The target is a protein from the Bacillus cereus group annotated as a C-5 cytosine-specific DNA methylase family member, and the chain shown may be only one domain of it. Enzymes of this family transfer a methyl group to cytosine bases in DNA.

Target sequence: MYGINSLSKQQIESLREYMIIFENVEGLKNLKNKESLQEILYRFEKFLYQNEFILNFDYISWGKTEKVDRYIKNENVVKEANLITIKKLLTYHLRMNRFYEGYLCDVIYIGHMSCIIRRLMKIAKDTLNNN

The site is built mostly from helices, with one short loop, Tyr100 to Gly102, at its center. Its surface is mixed. Ile60, Ile72, Met96, Phe99 and Ile110 are greasy, Tyr92, Tyr100, Tyr103 and Tyr109 are aromatic, and Glu26, Asp69, Glu101 and Asp106 carry negative charge, with Lys29 and Lys73 as positive neighbors.

The binder is a nanobody, numbered here sequentially along its chain.

Starting binder sequence: QVQLVESGGGLVQAGGSLRLSCAASGFTIDVWRMEWYRQAPGKEREGERVAGIVGHGTRYADSVKGRFTISRDNAKNTVYLQMNSLKPEDTAVYYCNVRDILRPLEGLEYWGQGTQVTVSA

Predicted complex (target, then binder):
Amino acid sequence: MYGINSLSKQQIESLREYMIIFENVEGLKNLKNKESLQEILYRFEKFLYQNEFILNFDYISWGKTEKVDRYIKNENVVKEANLITIKKLLTYHLRMNRFYEGYLCDVIYIGHMSCIIRRLMKIAKDTLNNN
Amino acid sequence: QVQLVESGGGLVQAGGSLRLSCAASGFTIDVWRMEWYRQAPGKEREGERVAGIVGHGTRYADSVKGRFTISRDNAKNTVYLQMNSLKPEDTAVYYCNVRDILRPLEGLEYWGQGTQVTVSA
Repeated sequence: MYGINSLSKQQIESLREYMIIFENVEGLKNLKNKESLQEILYRFEKFLYQNEFILNFDYISWGKTEKVDRYIKNENVVKEANLITIKKLLTYHLRMNRFYEGYLCDVIYIGHMSCIIRRLMKIAKDTLNNN
Repeated sequence: QVQLVESGGGLVQAGGSLRLSCAASGFTIDVWRMEWYRQAPGKEREGERVAGIVGHGTRYADSVKGRFTISRDNAKNTVYLQMNSLKPEDTAVYYCNVRDILRPLEGLEYWGQGTQVTVSA
């Protein structure tokens, strides 16, 4: 299993905190007194690496074959994605941010990142219940 | 074919208001990053990003916060920049820019021709 089977309740709570932050884009303005969006994204990236959500694979070729834009356009496709696909999506978006300044913020602002996190939490909860 | 048509520029006295429009054709603006840039006269550096909108997110340069408002009308496929309390330093050519975030590796980006805004003292 790709790390999801070992997630603690604390790690699931961390995912919930990120989801709430990313779902409340107007609330990001109010968080200036605590953390900037860039500081939040830095912590989120480290969290993803530390919990093995980032994979080593040909994300450029995969992005074309899977037509990643269909995941961005349609949250129902994300809601049905398996764990490996979710990890590939997370990896793809993190890597694309190196090519285009502000890309990851855009993914957050259109609601796509919170959709991914919600799916990841659902998978994690289902896995814990089956163990 | 993707086209961006800016309008609404002109001459206005300090303290006045203008509303710029950027009408898009050849694509829908629902998941594109739309931005307004300006280039002031006599500046050799690249233009300043003034405001941007993507999804429900908006961003503003510090120099225009509280005075300018970016908005989008999806039915008209148009982005607006409402400029209030205009100052002479807002004098510039204003450009509309769009970037396709659905296919980031293709790097699809489009610019309008620009519209002149002149603010007199």

In the starting model, the binder's Arg33, in CDR1, formed a salt bridge with target Asp106 and a hydrogen bond to the backbone of target Glu101. In CDR2, Val54 lay against Asp106 and Tyr109, Arg59 paired with Asp106, and His56 and Tyr109 were joined backbone to backbone. CDR3 supplied a greasy row, Ile101, Leu102, Pro104 and Leu105, that covered much of the helical surface.

Everything here, structures and outcomes alike, is a computer's prediction, resting on how a model rates each interface and not on any measurement. Each variant was built from the baseline, meaning the best design so far, and its substitutions were kept only if it was favored over that baseline.

The first variant combined Val54→Thr in CDR2 with Leu105→Gly in CDR3. Val54 touched target Asp106 and Tyr109; Leu105 sat on Ile60 and Met96. The pair was strongly disfavored by the calculation, and the baseline stood. Neither new residue could be placed reliably. Glycine has no side chain to cover the greasy patch, which probably contributed, though the two effects cannot be separated.

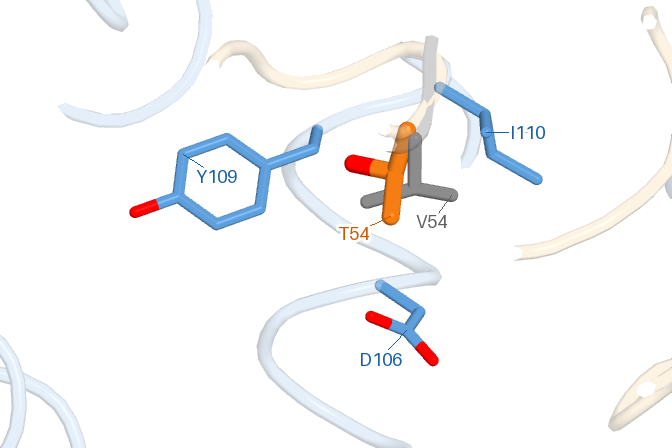
Val54→Thr laid onto the earlier design's pose, with the old side chain gray, the new one orange and target residues Asp106, Tyr109 and Ile110 blue. Dashes in these pictures mark polar contacts in a single prediction; the text counts only contacts that most of the models share.

Leu105→His then tested the same CDR3 position alone, again replacing the contacts with target Ile60 and Met96. The result was a predicted loss, and leucine stayed. The histidine was modelled against target Tyr100 instead, so a polar ring had probably given up greasy contact that leucine provided.

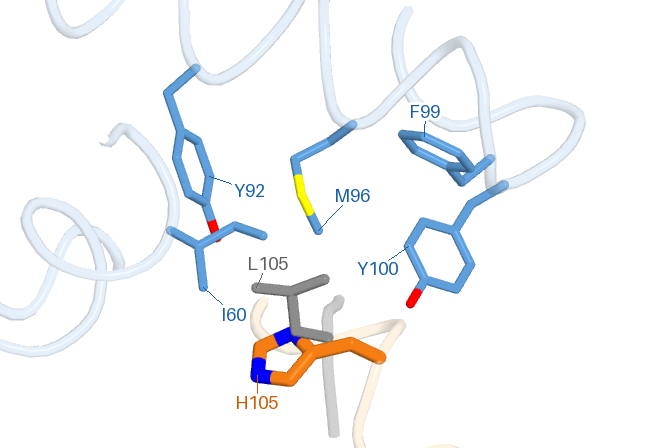
Leu105→His beside target residues Ile60, Tyr92, Met96, Phe99 and Tyr100.

Next came two neighbors in CDR3, Pro104→Arg and Leu105→Phe. Pro104 nestled among target Tyr92, Met96, Tyr100 and Tyr103, with Leu105 on Ile60 and Met96. The calculation returned a large predicted loss, and both substitutions were dropped. No dependable placement emerged for either side chain, and the pair alone could not show which was more harmful.

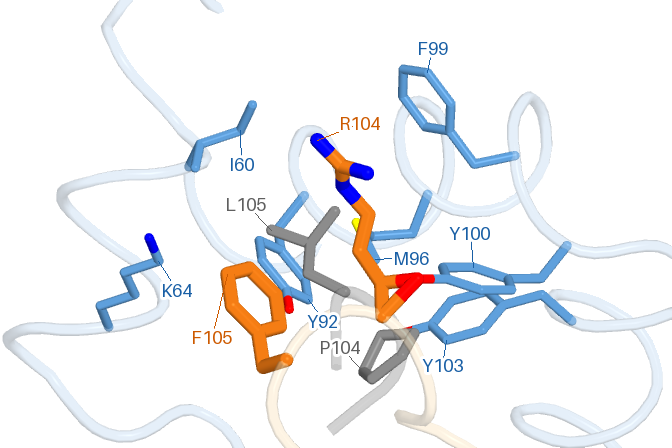
Pro104→Arg and Leu105→Phe near target residues Ile60, Met96, Tyr100 and Tyr103.

Another variant joined Val54→Met to Ile101→Tyr. Val54 met target Asp106 and Tyr109, while Ile101, in CDR3, leaned on Asp106 and Ile110. This too was strongly disfavored, leaving the baseline unchanged. Neither residue settled into a trustworthy position; both newcomers are larger than what they replaced, and crowding is one possible reason.

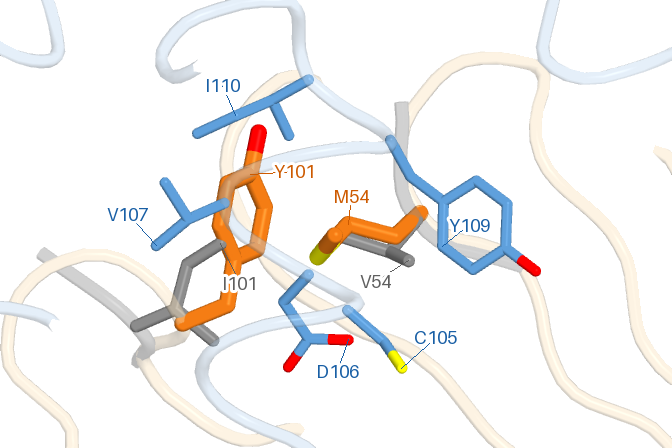
Val54→Met and Ile101→Tyr laid onto the earlier design's pose, near target residues Asp106, Tyr109 and Ile110.

Asp30→Ser changed a CDR1 residue with no lasting contact to the target. The calculation saw essentially no difference, so the baseline kept its aspartate. The serine made no steady contact either, which fits the flat result.

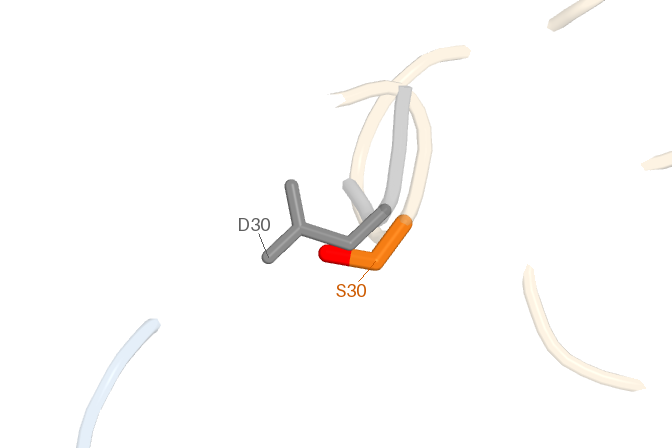
Asp30→Ser, with no target residue close enough to be drawn.

Two CDR3 substitutions followed together: Ile101→Val, at the residue touching target Asp106 and Ile110, and Leu105→Pro, at the one touching Ile60 and Met96. A large predicted loss resulted, and neither was kept. The model gave no reliable position for the new residues. Both are smaller than the originals, so lost greasy surface may have mattered.

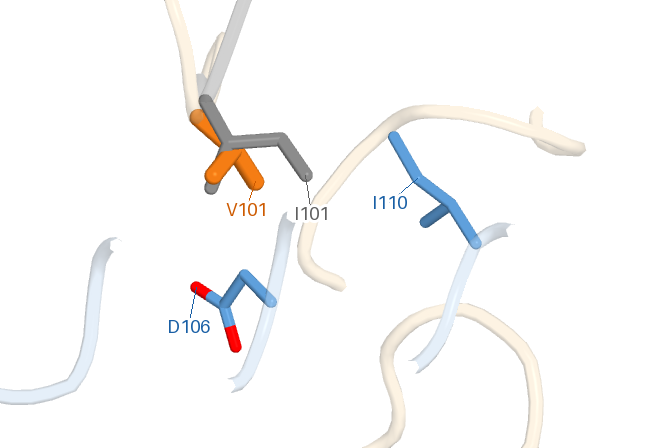
Ile101→Val beside target residues Asp106 and Ile110.

Ile101→Val was then paired with Leu105→Ile, at the same two positions and against the same target residues. The variant was disfavored, though less severely than the one with proline, and the baseline held. Placement was again uncertain. Since valine was common to both variants, the milder loss suggests that isoleucine suits position 105 better than proline does, while not showing that it matches leucine.

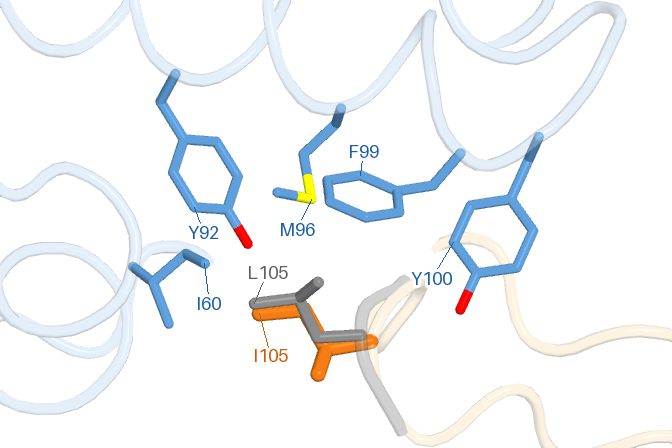
Leu105→Ile beside target residues Ile60, Tyr92, Met96, Phe99 and Tyr100.

Ile101→Lys altered only the residue resting on target Asp106 and Ile110. Here was a position where a positive charge might have found a negative partner. Instead, the substitution was heavily disfavored, and isoleucine remained. The lysine had no well-defined position, and the likely cost was a charged chain in place of a greasy one beside Ile110.

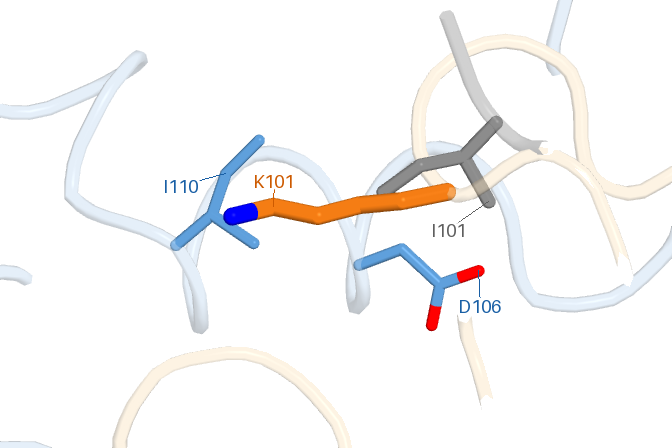
Ile101→Lys laid onto the earlier design's pose, beside target residues Asp106 and Ile110.

Pro104→Tyr placed an aromatic residue where proline touched target Tyr92, Met96, Tyr100 and Tyr103. Despite the aromatic surroundings, the predicted loss was large, and proline was retained. The tyrosine could not be positioned with confidence; its bulk may have been too much for a spot that held a compact residue.

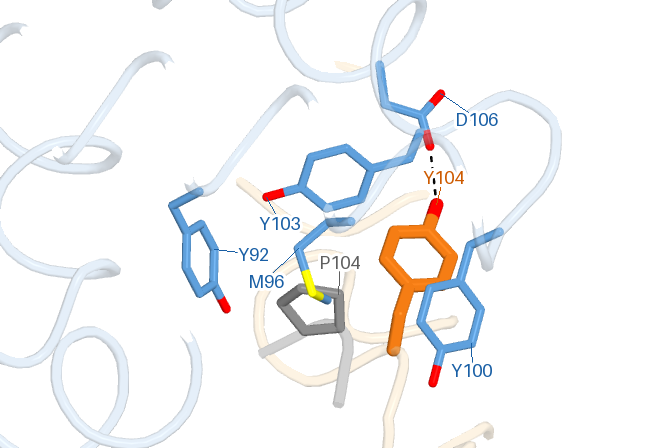
Pro104→Tyr among target residues Tyr92, Met96, Tyr100, Tyr103 and Asp106.

Leu105→Phe now appeared without any change at Pro104, replacing the leucine on target Ile60 and Met96. Taken alone it was still disfavored, but by less than when arginine accompanied it, and leucine stayed. Phenylalanine was modelled touching Ile60, Lys64, Tyr92 and Met96, with a backbone hydrogen bond to Tyr100. That is more contact than leucine made, so the contacts do not explain the loss.

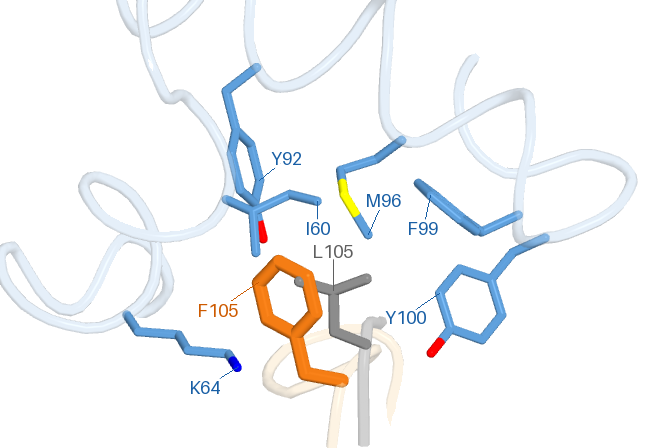
Leu105→Phe near target residues Ile60, Lys64, Tyr92, Met96, Phe99 and Tyr100.

Pro104→Ala was combined with Gly107→Trp. Pro104 held its place among target Tyr92, Met96, Tyr100 and Tyr103, whereas Gly107, further along CDR3, only grazed Tyr100. The pair brought a large predicted loss, and the baseline was untouched. Neither residue was placed with any certainty. One change removed bulk and the other added a great deal, so the blame cannot be assigned.

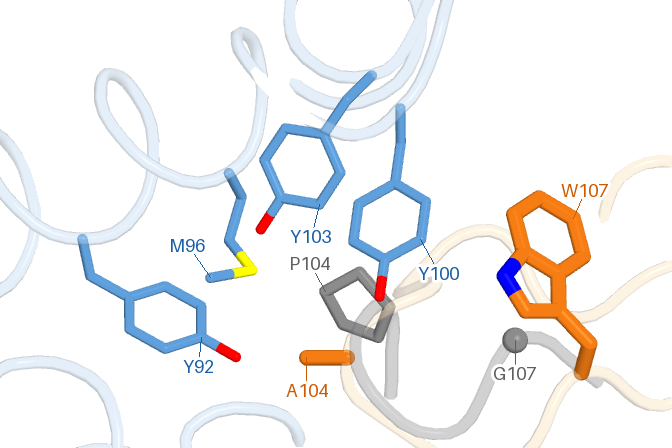
Pro104→Ala and Gly107→Trp near target residues Tyr92, Met96, Tyr100 and Tyr103.

Asp100→Ser changed a CDR3 residue that had no steady contact with the target. This variant was favored by the calculation and became the new baseline, carrying Ser100 forward. The serine itself only brushed target Tyr100, but the binder's Arg103 gained a salt bridge with target Asp69. Removing a negative charge close to that arginine may have left it freer to pair with the target.

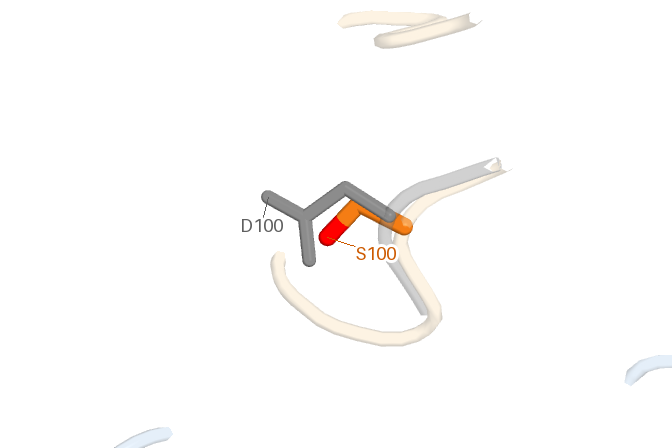
Asp100→Ser, with no target residue close enough to be drawn.

The same position was tried again with Ser100→Tyr, replacing a serine that made only slight contact with target Tyr100. It proved a predicted loss, and serine was kept. The new tyrosine formed a hydrogen bond to target Asp69, yet this did not pay off, and the contacts do not say why.

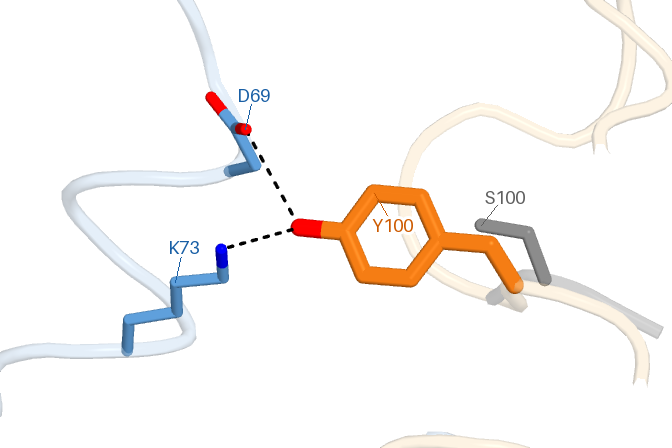
Ser100→Tyr beside target residues Asp69 and Lys73.

Ile101→Asp and Leu102→Pro came as a pair. In the current baseline Ile101 contacted target Tyr103, Asp106 and Ile110, and Leu102 covered Asp69, Ile72 and Lys73. Together they were strongly disfavored, and both original residues remained. No credible placement was found. An aspartate facing Asp106 would set like charges against each other, a plausible part of the cost.

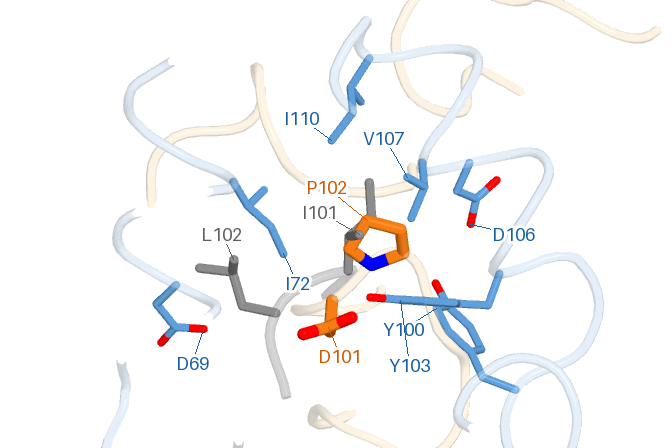
Ile101→Asp and Leu102→Pro laid onto the earlier design's pose, near target residues Asp69, Ile72, Asp106 and Ile110.

Ser100→Leu was joined with Leu102→Arg. The serine touched target Tyr100 only lightly; the leucine sat over Asp69, Ile72 and Lys73. The outcome was another large predicted loss, with nothing carried forward. Both side chains lacked a dependable position. Arginine would bring a charge to greasy Ile72 and positive Lys73, which may have hurt, although the serine change was not tested separately.

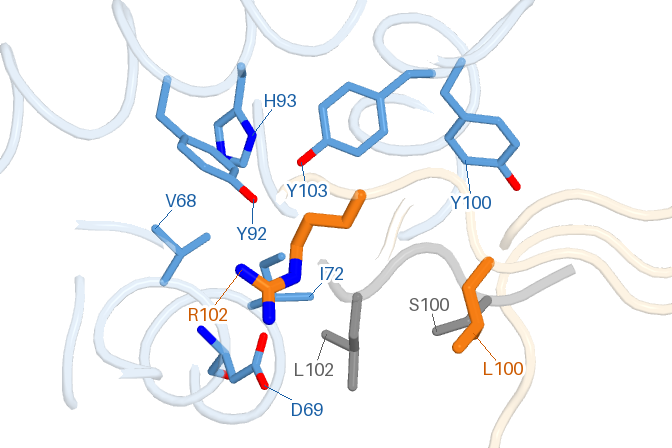
Ser100→Leu and Leu102→Arg laid onto the earlier design's pose, near target residues Asp69, Ile72, Tyr100 and Tyr103.

Asp30→Ser returned, now on the Ser100 baseline and with Leu108→Ile in CDR3. Neither original residue had a steady target contact. The combination was favored, and both substitutions entered the baseline. Ser30 skimmed target Ile110, while Ile108 still touched nothing steadily. So little contact changed that the gain remains unexplained, and it cannot be credited to either residue.

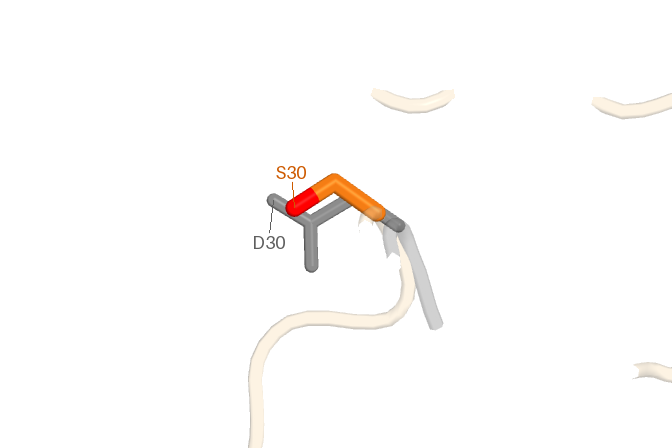
Asp30→Ser, with no target residue close enough to be drawn.

Val31→Phe in CDR1 was paired with Val54→Ile in CDR2. Val31 had made only faint contact with target Ile72 and Lys73; Val54 lay on Asp106 and Tyr109. The calculation gave a predicted gain, and both were carried forward. Phe31 now rested firmly on Ile72 and Lys73, Ile54 reached Ile110 as well, and the binder's Arg49 gained a salt bridge with target Glu101. Added greasy surface is the likely reason, though the two shares are unknown.

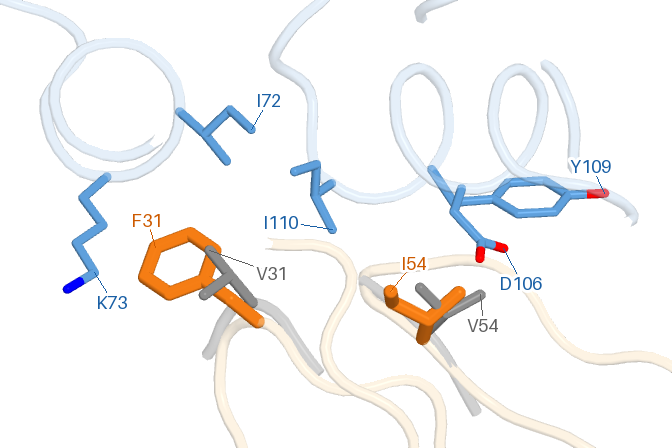
Val31→Phe and Val54→Ile near target residues Ile72, Lys73, Asp106, Tyr109 and Ile110.

Pro104→Arg was next tested by itself, at the proline in contact with target Met96, Tyr100 and Tyr103. It was strongly disfavored, and proline stayed. The arginine had no reliable position. This time no second substitution shared the blame: a long, charged chain appears unsuited to this greasy, aromatic spot.

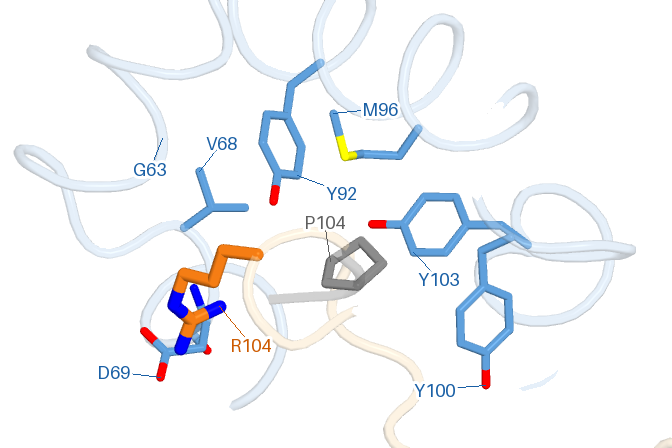
Pro104→Arg laid onto the earlier design's pose, near target residues Asp69, Met96, Tyr100 and Tyr103.

The best design overall was therefore the baseline holding Ser30, Phe31, Ile54, Ser100 and Ile108, a large predicted gain over the starting binder, with an interface modelled confidently.

Best binder sequence: QVQLVESGGGLVQAGGSLRLSCAASGFTISFWRMEWYRQAPGKEREGERVAGIIGHGTRYADSVKGRFTISRDNAKNTVYLQMNSLKPEDTAVYYCNVRSILRPLEGIEYWGQGTQVTVSA

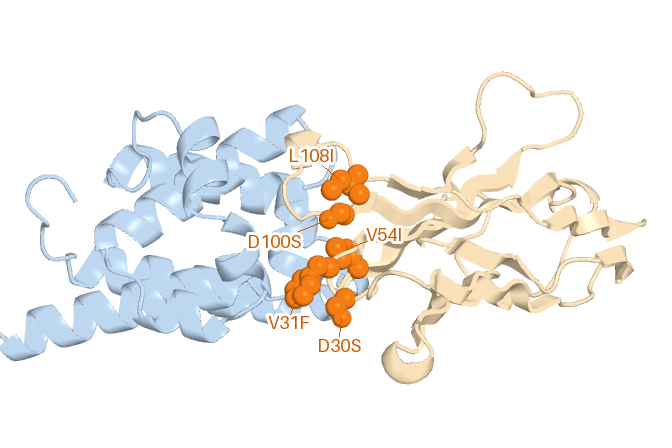
The whole final complex, with the target pale blue, the binder pale orange and the side chains that differ from the start shown as orange spheres.

What this target wants, as far as the predictions go, is a greasy CDR3 ridge framed by positive charge. Binder position 104 favors proline: arginine and tyrosine each failed there alone. Position 105 favors leucine, since histidine and phenylalanine were both disfavored alone. Position 101 favors isoleucine over lysine, with valine, tyrosine and aspartate failing only in company. Leu102, over target Ile72, also seems worth keeping, though its replacements were never tested singly.

Around that ridge, the predictions favor arginines facing the target's acids: Arg33 toward Asp106, Arg49 toward Glu101 and Arg103 toward Asp69. At position 100, small, uncharged serine did better than aspartate or tyrosine. Phenylalanine at 31 and isoleucine at 54 are favored as a pair, adding greasy contact at the edges. The things to avoid are charge or excess bulk within the CDR3 ridge, and the assumption that an extra contact or hydrogen bond must help: Phe105 and Tyr100 in the binder gained such contacts and were still disfavored.